# A minibinder against a PRC-barrel domain protein

## The target and its site

The target is a PRC-barrel domain protein from the salt-loving archaeon Halalkalicoccus, and the chain used here may be only one domain of it. The binder is a minibinder of 84 residues. All structures in this section are computed, and the binding outcomes are likewise predictions drawn from models of the two chains together, not measurements. Whether any of these designs binds in reality is unknown.

Target sequence: MAHEFTDEDRDKPVRTADGERIGTVSDVSDGRASVEEEEGLADAIKEKLGWNDSDDGSYELSDAAIDRVDDYGVWIRQI

Starting binder sequence: SVDNLSDEESIRRIRAIEEEFPDFPADYYVRELSRGPPSLLRQLVRAYLEARRAGLSEEEVFRTASAAARRLVREVWARRAAAQ

Computed backbone of the complex, before any changes:
Amino acid sequence: MAHEFTDEDRDKPVRTADGERIGTVSDVSDGRASVEEEEGLADAIKEKLGWNDSDDGSYELSDAAIDRVDDYGVWIRQI
Amino acid sequence: SVDNLSDEESIRRIRAIEEEFPDFPADYYVRELSRGPPSLLRQLVRAYLEARRAGLSEEEVFRTASAAARRLVREVWARRAAAQ
């Protein structure tokens, strides 16, 4: 079941499966979330995530990329 | 010594890290490391305590404990993949 994002998810950490914080939920609209990438995030990680072509370092989270959402944040699937 | 900590005591100490560092997802690490050998919980506690005993800054303690936790989680994943 896809997670429906709400304003309560704004500012949640976004994390890799092994726990690394890689960004923050920066905007929520229509049940979808945008993620602002963490400053200094390694290029290899950005490449695996497909975070290559953004004018402002912000990316839409695809539903397929999300493993779960909990109090620790939005967890993406193992990359 | 850390080598003799019970699993319960190790879990308690790992959860206490989150009390100092709210961005440390302690219950996640406890869950993942408990899927591997019992020594992994103690290894995380050791890394944290060694960083604090060395007098590292708070940022360095957090970074060290977090890096250790991620390394140990990846070790669990590797062991599980090899068993399939």

The site lies on strands and the loops beside them. The strands contribute R15, D67, R68, D70 and W75, and the loops A17, D18, G19, E20, R21, E38, G40 and Y72. It is a mixed surface: acidic and basic residues lie close together, two glycines leave little side chain to hold, and Y72 and W75 offer aromatic faces. Both chains have an R15, so each residue below is assigned to its chain.

## Trial 1: E59→K

The first change replaces the acidic E59 on the binder's helix 4 with a basic lysine. The new design is predicted to bind better than the start and becomes the best design so far. The starting design has no dependable modelled placement on the target, so there are no earlier contacts to compare. K59 itself does not hold any target residue in the new model. The contacts therefore do not explain the gain.

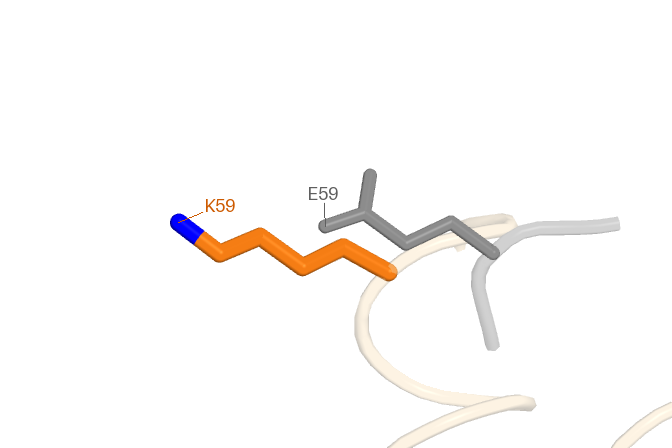
Close-up of E59→K, with the old side chain in gray and the new one in orange; no target residue is close enough to be drawn. Each close-up shows one of several predicted models, with close polar atoms joined by dashes; the text counts only contacts that most of the models share.

## Trial 2: Y29→N

Here the aromatic Y29 on the binder's helix 2 becomes the small, polar asparagine. The variant is predicted to bind far worse, so Y29 stays. In the best design so far, Y29 makes only slight contact with the target's D18 and G19. With N29, the model no longer places the binder reliably. Asparagine lacks the broad aromatic ring, which may matter here, though such a light contact hardly accounts for so large a drop.

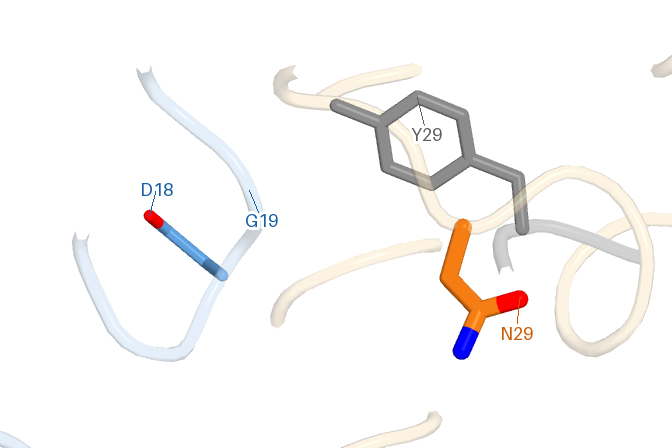
Close-up of Y29→N, the variant laid onto the earlier design's pose, with target residues D18 and G19.

## Trial 3: F62→Y

This change adds a hydroxyl group to the aromatic ring at position 62 on helix 4. The result is predicted to bind better, and Y62 is carried forward. Neither F62 nor Y62 has a lasting contact with the target in these models. The differences appear elsewhere: the binder's Y29 now rests against the target's G19, and the binder's R70 forms a salt bridge with the target's E20. Why the change at 62 should bring these about is not visible in the contacts.

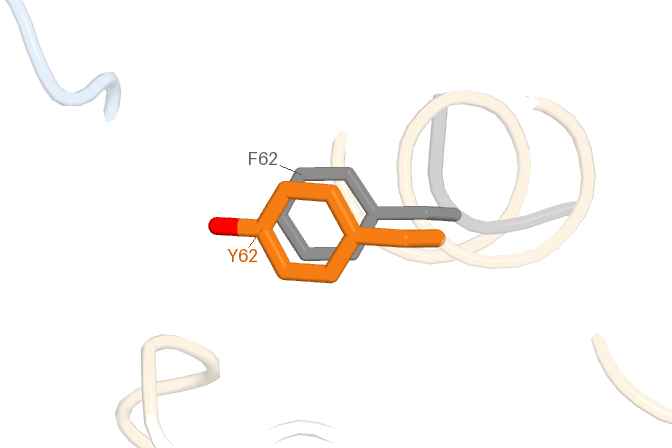
Close-up of F62→Y; no target residue is close enough to be drawn.

## Trial 4: L40→A

L40, on the binder's helix 3, is cut back to alanine. The trimmed design is predicted to bind worse than the best design so far, and L40 is kept. This leucine does not touch the target, yet with A40 the modelled placement is no longer dependable. Perhaps the larger hydrophobic side chain helps hold the binder itself together, but the contacts cannot show this.

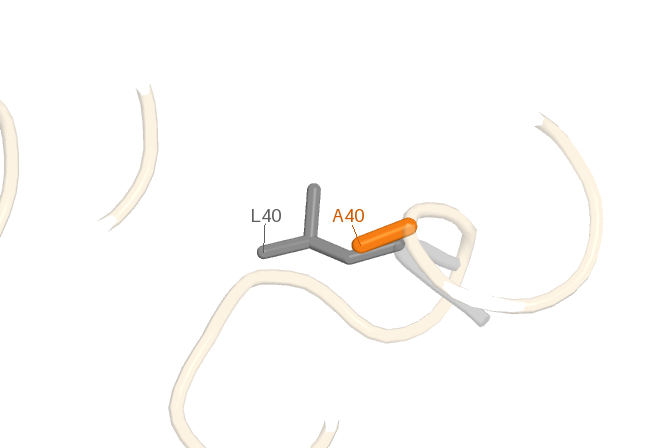
Close-up of L40→A; no target residue is close enough to be drawn.

## Trial 5: R70→N

On helix 4, the long, positively charged R70 gives way to the shorter, neutral asparagine. The design is predicted to bind better and becomes the best design so far. Before the change, R70 lies against the target's D18 and E20 and pairs with E20 in a salt bridge. N70 gives up that bridge but stays against D18, and its side chain hydrogen-bonds to D18's backbone.

The whole pose also shifts. The binder's D23 now meets the target's R21, although it also comes near the like-charged E38, and the binder's Y28 hydrogen-bonds to the target's R68. In exchange, the binder's E18 loses Y72 and its P25 loses W75. The gain may come from the new arrangement as much as from N70 itself.

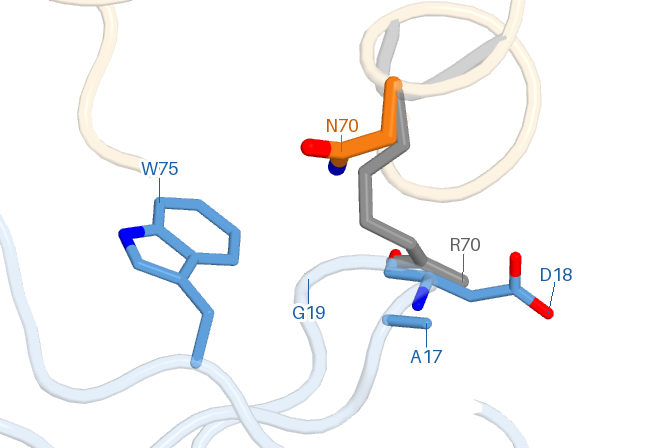
Close-up of R70→N, the old binder laid onto the new pose, with target residues A17, D18, G19 and W75.

## Trial 6: Y28→F

Y28, on helix 2, loses only its hydroxyl group. The variant is predicted to bind far worse, and Y28 remains. In the best design so far, this tyrosine lies against the target's Y72 and W75 and hydrogen-bonds to R68. Phenylalanine keeps the ring but cannot make that hydrogen bond, and the model finds no reliable placement for the variant. The lost bond is a possible cause, at least in this sequence.

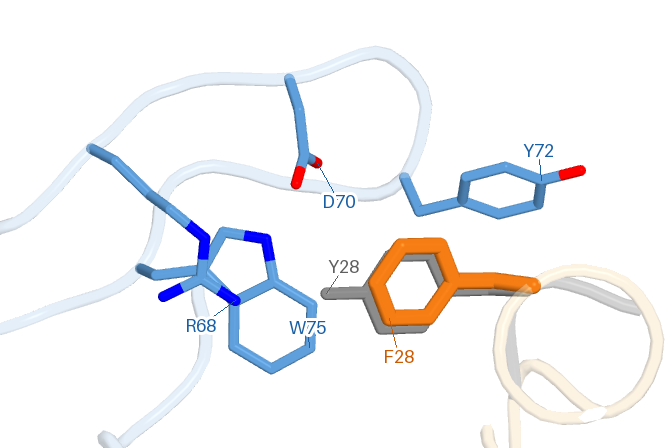
Close-up of Y28→F, the variant laid onto the earlier design's pose, with target residues R68, D70, Y72 and W75.

## Trial 7: R74→Y

R74, on helix 4, is exchanged for tyrosine, an aromatic residue without a positive charge. This design is predicted to bind far worse than the best design so far, which keeps its arginine. R74's side chain hydrogen-bonds to the backbone of the target's A17. With Y74 the placement becomes unreliable. The likely loss is arginine's charged, hydrogen-bonding end.

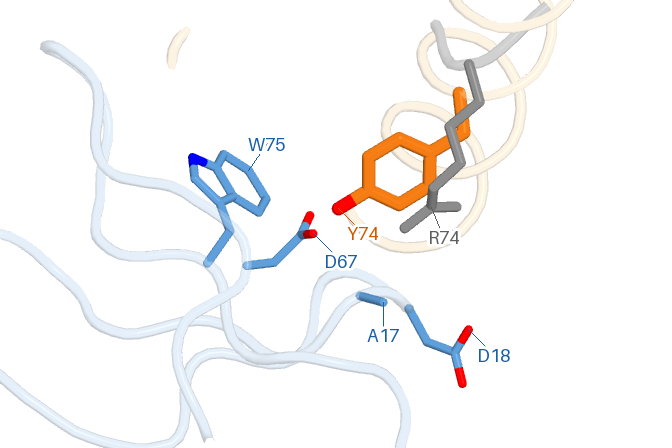
Close-up of R74→Y, with target residues A17, D18, D67 and W75.

## Trial 8: R31→W

On helix 2, the charged R31 becomes the bulky aromatic tryptophan. The outcome is a large step down: the variant is predicted to bind far worse, and R31 is retained. R31 lies against the target's Y72, whereas W31 holds no target residue. An aromatic partner for a tyrosine sounds reasonable on paper, but this one does not keep the contact. Arginine's charge and flexible length may suit the position better.

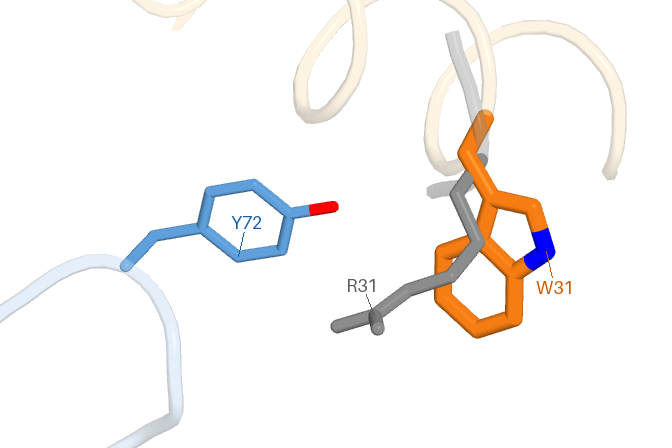
Close-up of R31→W, with target residue Y72.

## Trial 9: R63→H

R63, on helix 4, is replaced by histidine, which is shorter and mostly uncharged at neutral pH. The variant is predicted to bind worse, so the best design so far is unchanged. R63 forms a salt bridge with the target's E20, while H63 only grazes D18 and E20. Weaker charge pairing is the probable reason.

Other contacts move too. The binder's Y62 loses E20 and its hydrogen bond to R21's backbone, and D23 loses R21. The binder's S66 gains a hydrogen bond to D18's backbone, which does not make up the difference.

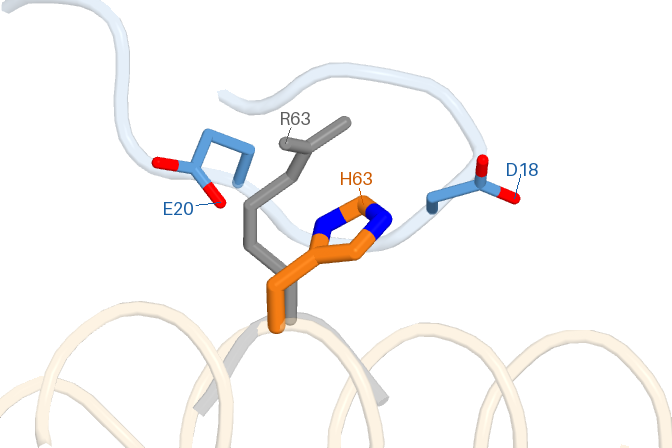
Close-up of R63→H, with target residues D18 and E20.

## Trial 10: D23→E, R31→N and Y62→W

Three binder positions change together: D23 in a loop becomes the longer acid glutamate, R31 on helix 2 becomes asparagine, and Y62 on helix 4 becomes tryptophan. The combination is predicted to bind far worse and is set aside. In the best design so far, D23 has a salt bridge with the target's R21 and a backbone hydrogen bond to the target's R15, despite sitting near E38. R31 touches Y72, while Y62 lies against E20 and hydrogen-bonds to R21's backbone.

No reliable placement survives, and the trial cannot say which change does the damage. Losing R31 is a plausible contributor, since its replacement by tryptophan alone is also costly.

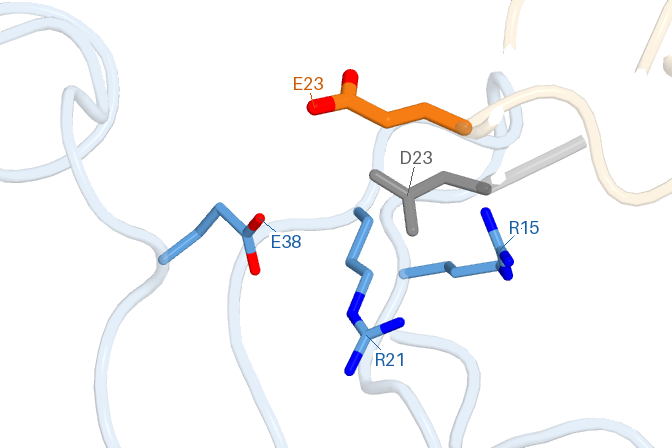
Close-up of D23→E, with target residues R15, R21 and E38.

## Trial 11: R15→K, Y62→L and N70→R

On helix 1 the binder's R15 becomes lysine, and on helix 4 Y62 becomes leucine while N70 returns to arginine. The triple variant is predicted to bind worse than the best design so far. The binder's residue 15 touches nothing on the target in either form. L62 loses both the contact with E20 and the hydrogen bond to R21's backbone, as leucine has no polar group to offer. R70 lies against D18 and E20 again.

The pose shifts, and the binder's E18 and P25 regain Y72 and W75, while D23 loses R21 and Y28 loses R68. Restoring arginine at 70 may contribute, because the opposite change is favorable on its own, but the effects are not separated here.

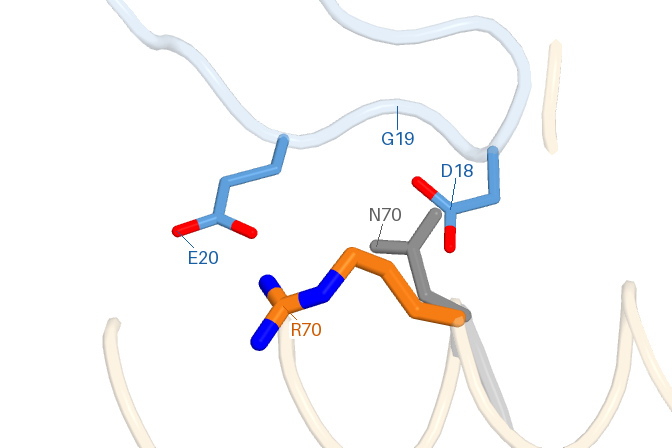
Close-up of N70→R, the old binder laid onto the new pose, with target residues D18, G19 and E20.

## Trial 12: D23→Q, R74→I and W77→D

This set neutralizes D23 in the loop, swaps R74 for the hydrophobic isoleucine, and turns W77, also on helix 4, into an acid. It is predicted to bind far worse, and none of the three is kept. D23 pairs with the target's R21, R74 hydrogen-bonds to A17's backbone, and W77 lies against R68. All of these contacts go as the modelled placement fails. The loss of R74 could be enough, given its replacement by tyrosine alone, but the shares of D23 and W77 remain unknown.

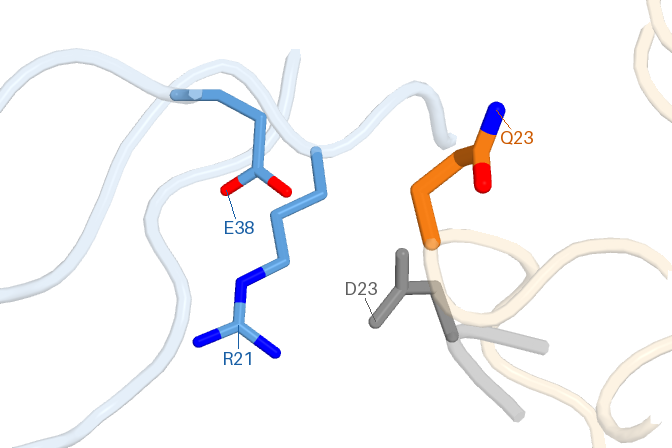
Close-up of D23→Q, with target residues R21 and E38.

## Trial 13: S66→W

S66, on helix 4, is exchanged for tryptophan, the largest side chain. The variant is predicted to bind far worse, leaving the best design so far in place. The small serine sits against the target's G19, and with W66 the model cannot place the binder dependably. The tryptophan is probably too big for this close approach.

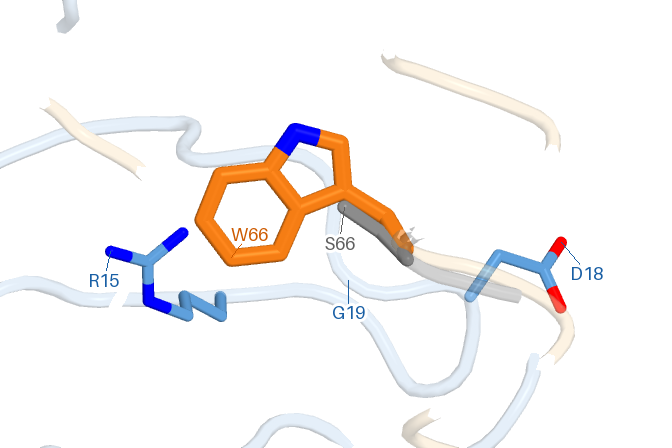
Close-up of S66→W, with target residues R15, D18 and G19.

## Trial 14: R31→V

Position 31 on helix 2 now receives valine, a short hydrophobic residue. Once again the predicted binding is far worse, and the arginine stays. R31's contact with the target's Y72 disappears along with any reliable placement. Valine has neither the length nor the charge of arginine, which may be what the position needs.

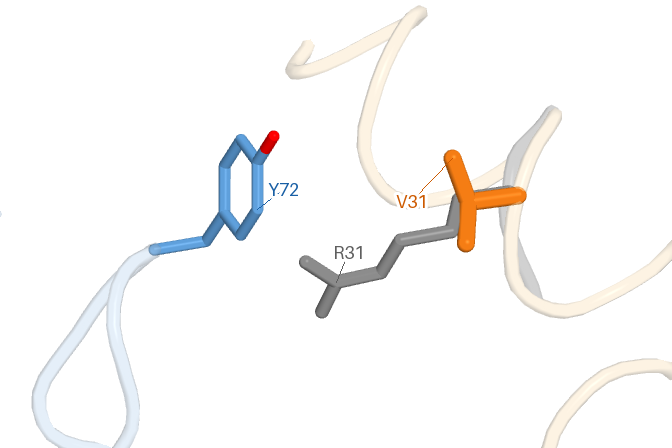
Close-up of R31→V, the variant laid onto the earlier design's pose, with target residue Y72.

## Trial 15: Y28→F, L41→M and N70→M

The changes here are Y28 to phenylalanine on helix 2, L41 to methionine on helix 3, and N70 to methionine on helix 4. Together they are predicted to bind better, and all three are carried into the best design so far. F28 keeps Y72 and W75 but gives up the hydrogen bond to R68. M70 gives up its hydrogen bond to D18's backbone, stays against D18 and adds W75. Residue 41 does not reach the target before or after.

Y28→F alone is strongly unfavorable in the same background, so the gain must depend on its companions. A hydrophobic M70 beside W75 is a reasonable explanation, but the trial does not isolate it.

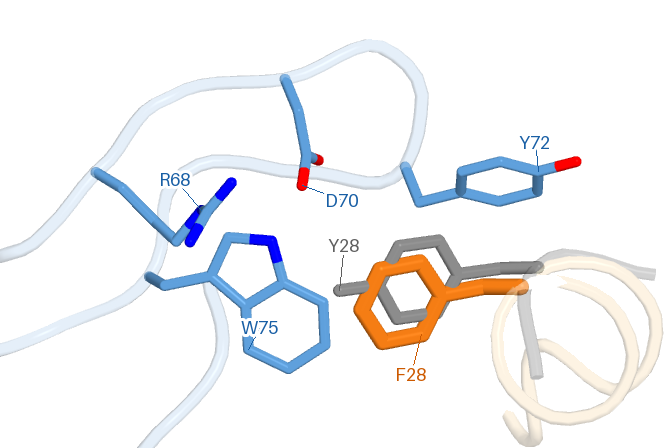
Close-up of Y28→F, with target residues R68, D70, Y72 and W75.

## Trial 16: P38→R

P38, on helix 3, becomes a charged arginine. The variant is predicted to bind about as well as the best design so far, so the proline is kept. Neither side chain touches the target, which fits the lack of effect. The binder's R31 does lose its contact with Y72 in this model, a hint that this contact alone does not decide the outcome.

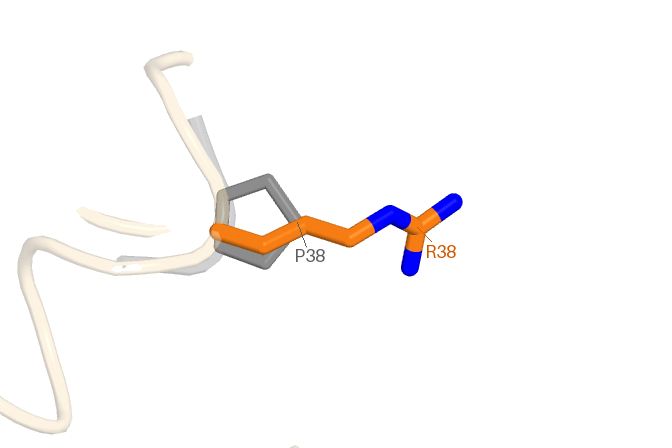
Close-up of P38→R; no target residue is close enough to be drawn.

## Trial 17: R74→E

The last change reverses the charge at position 74 on helix 4, from arginine to glutamate. It is predicted to bind far worse and is not kept. In the best design so far, R74 forms a salt bridge with the target's D67, lies against A17 and hydrogen-bonds to A17's backbone. A negative side chain would be expected to repel D67 rather than pair with it, and no dependable placement remains.

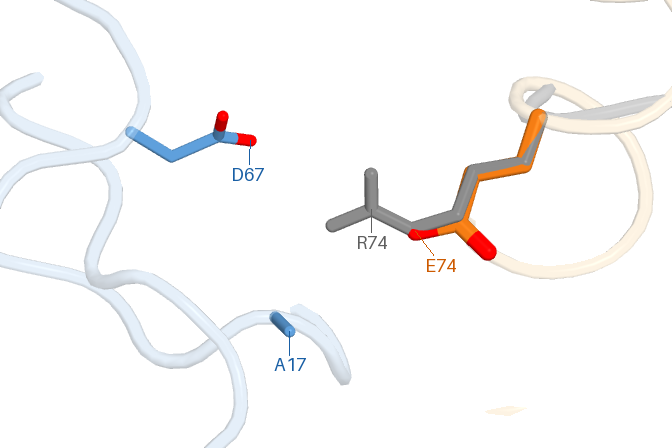
Close-up of R74→E, the variant laid onto the earlier design's pose, with target residues A17 and D67.

## The final design

The overall best is the design from trial 15, which carries E59→K, F62→Y, R70→M, Y28→F and L41→M relative to the start. It is predicted to bind far better than the starting design, and its modelled interface is a confident one.

Final binder sequence: SVDNLSDEESIRRIRAIEEEFPDFPADFYVRELSRGPPSLMRQLVRAYLEARRAGLSEKEVYRTASAAAMRLVREVWARRAAAQ

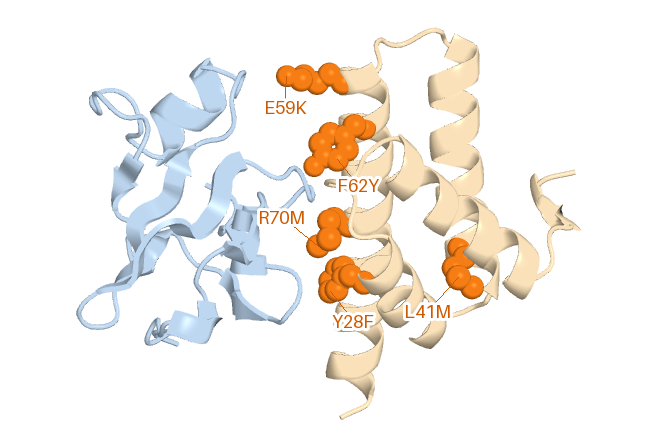
The whole final complex, with the target in pale blue, the binder in pale orange and the side chains that differ from the start as orange spheres.

## What this target wants from a binder

The predictions favor a binder that meets the site's charges with opposite charges and its aromatic residues with hydrophobic or aromatic side chains. Helix 4 carries much of the interface. Arginine at 74 is the clearest requirement: it reaches A17 and D67, and tyrosine or glutamate alone is predicted to be very costly. Arginine at 63 suits E20, and histidine is a weaker substitute. Between them, position 66 should stay small beside G19, since tryptophan there is strongly disfavored.

Position 70 is more adaptable. Asparagine is favored over arginine, and methionine succeeds in company with two other changes, perhaps through W75. Tyrosine at 62 is favored over phenylalanine and later reaches E20 and R21's backbone; tryptophan and leucine appear only in unsuccessful combinations. W77, against R68, is also worth keeping, though its replacement is never tested alone.

On helix 2, position 28 wants an aromatic ring against Y72 and W75. Whether it needs the hydroxyl depends on the surrounding sequence. Arginine is the safe choice at 31, where tryptophan and valine each fail badly, although its contact with Y72 does not fully explain why. Y29 should not be traded for asparagine. In the loop, D23 pairs with R21 and tolerates the nearby E38, but its own importance is not isolated.

Some influences lie outside the interface. E59→K helps and L40→A harms without any target contact to explain either, while P38 accepts arginine with little effect. The predictions therefore advise against removing or reversing the charge at 74, crowding G19, or trimming L40 simply because it does not touch the target.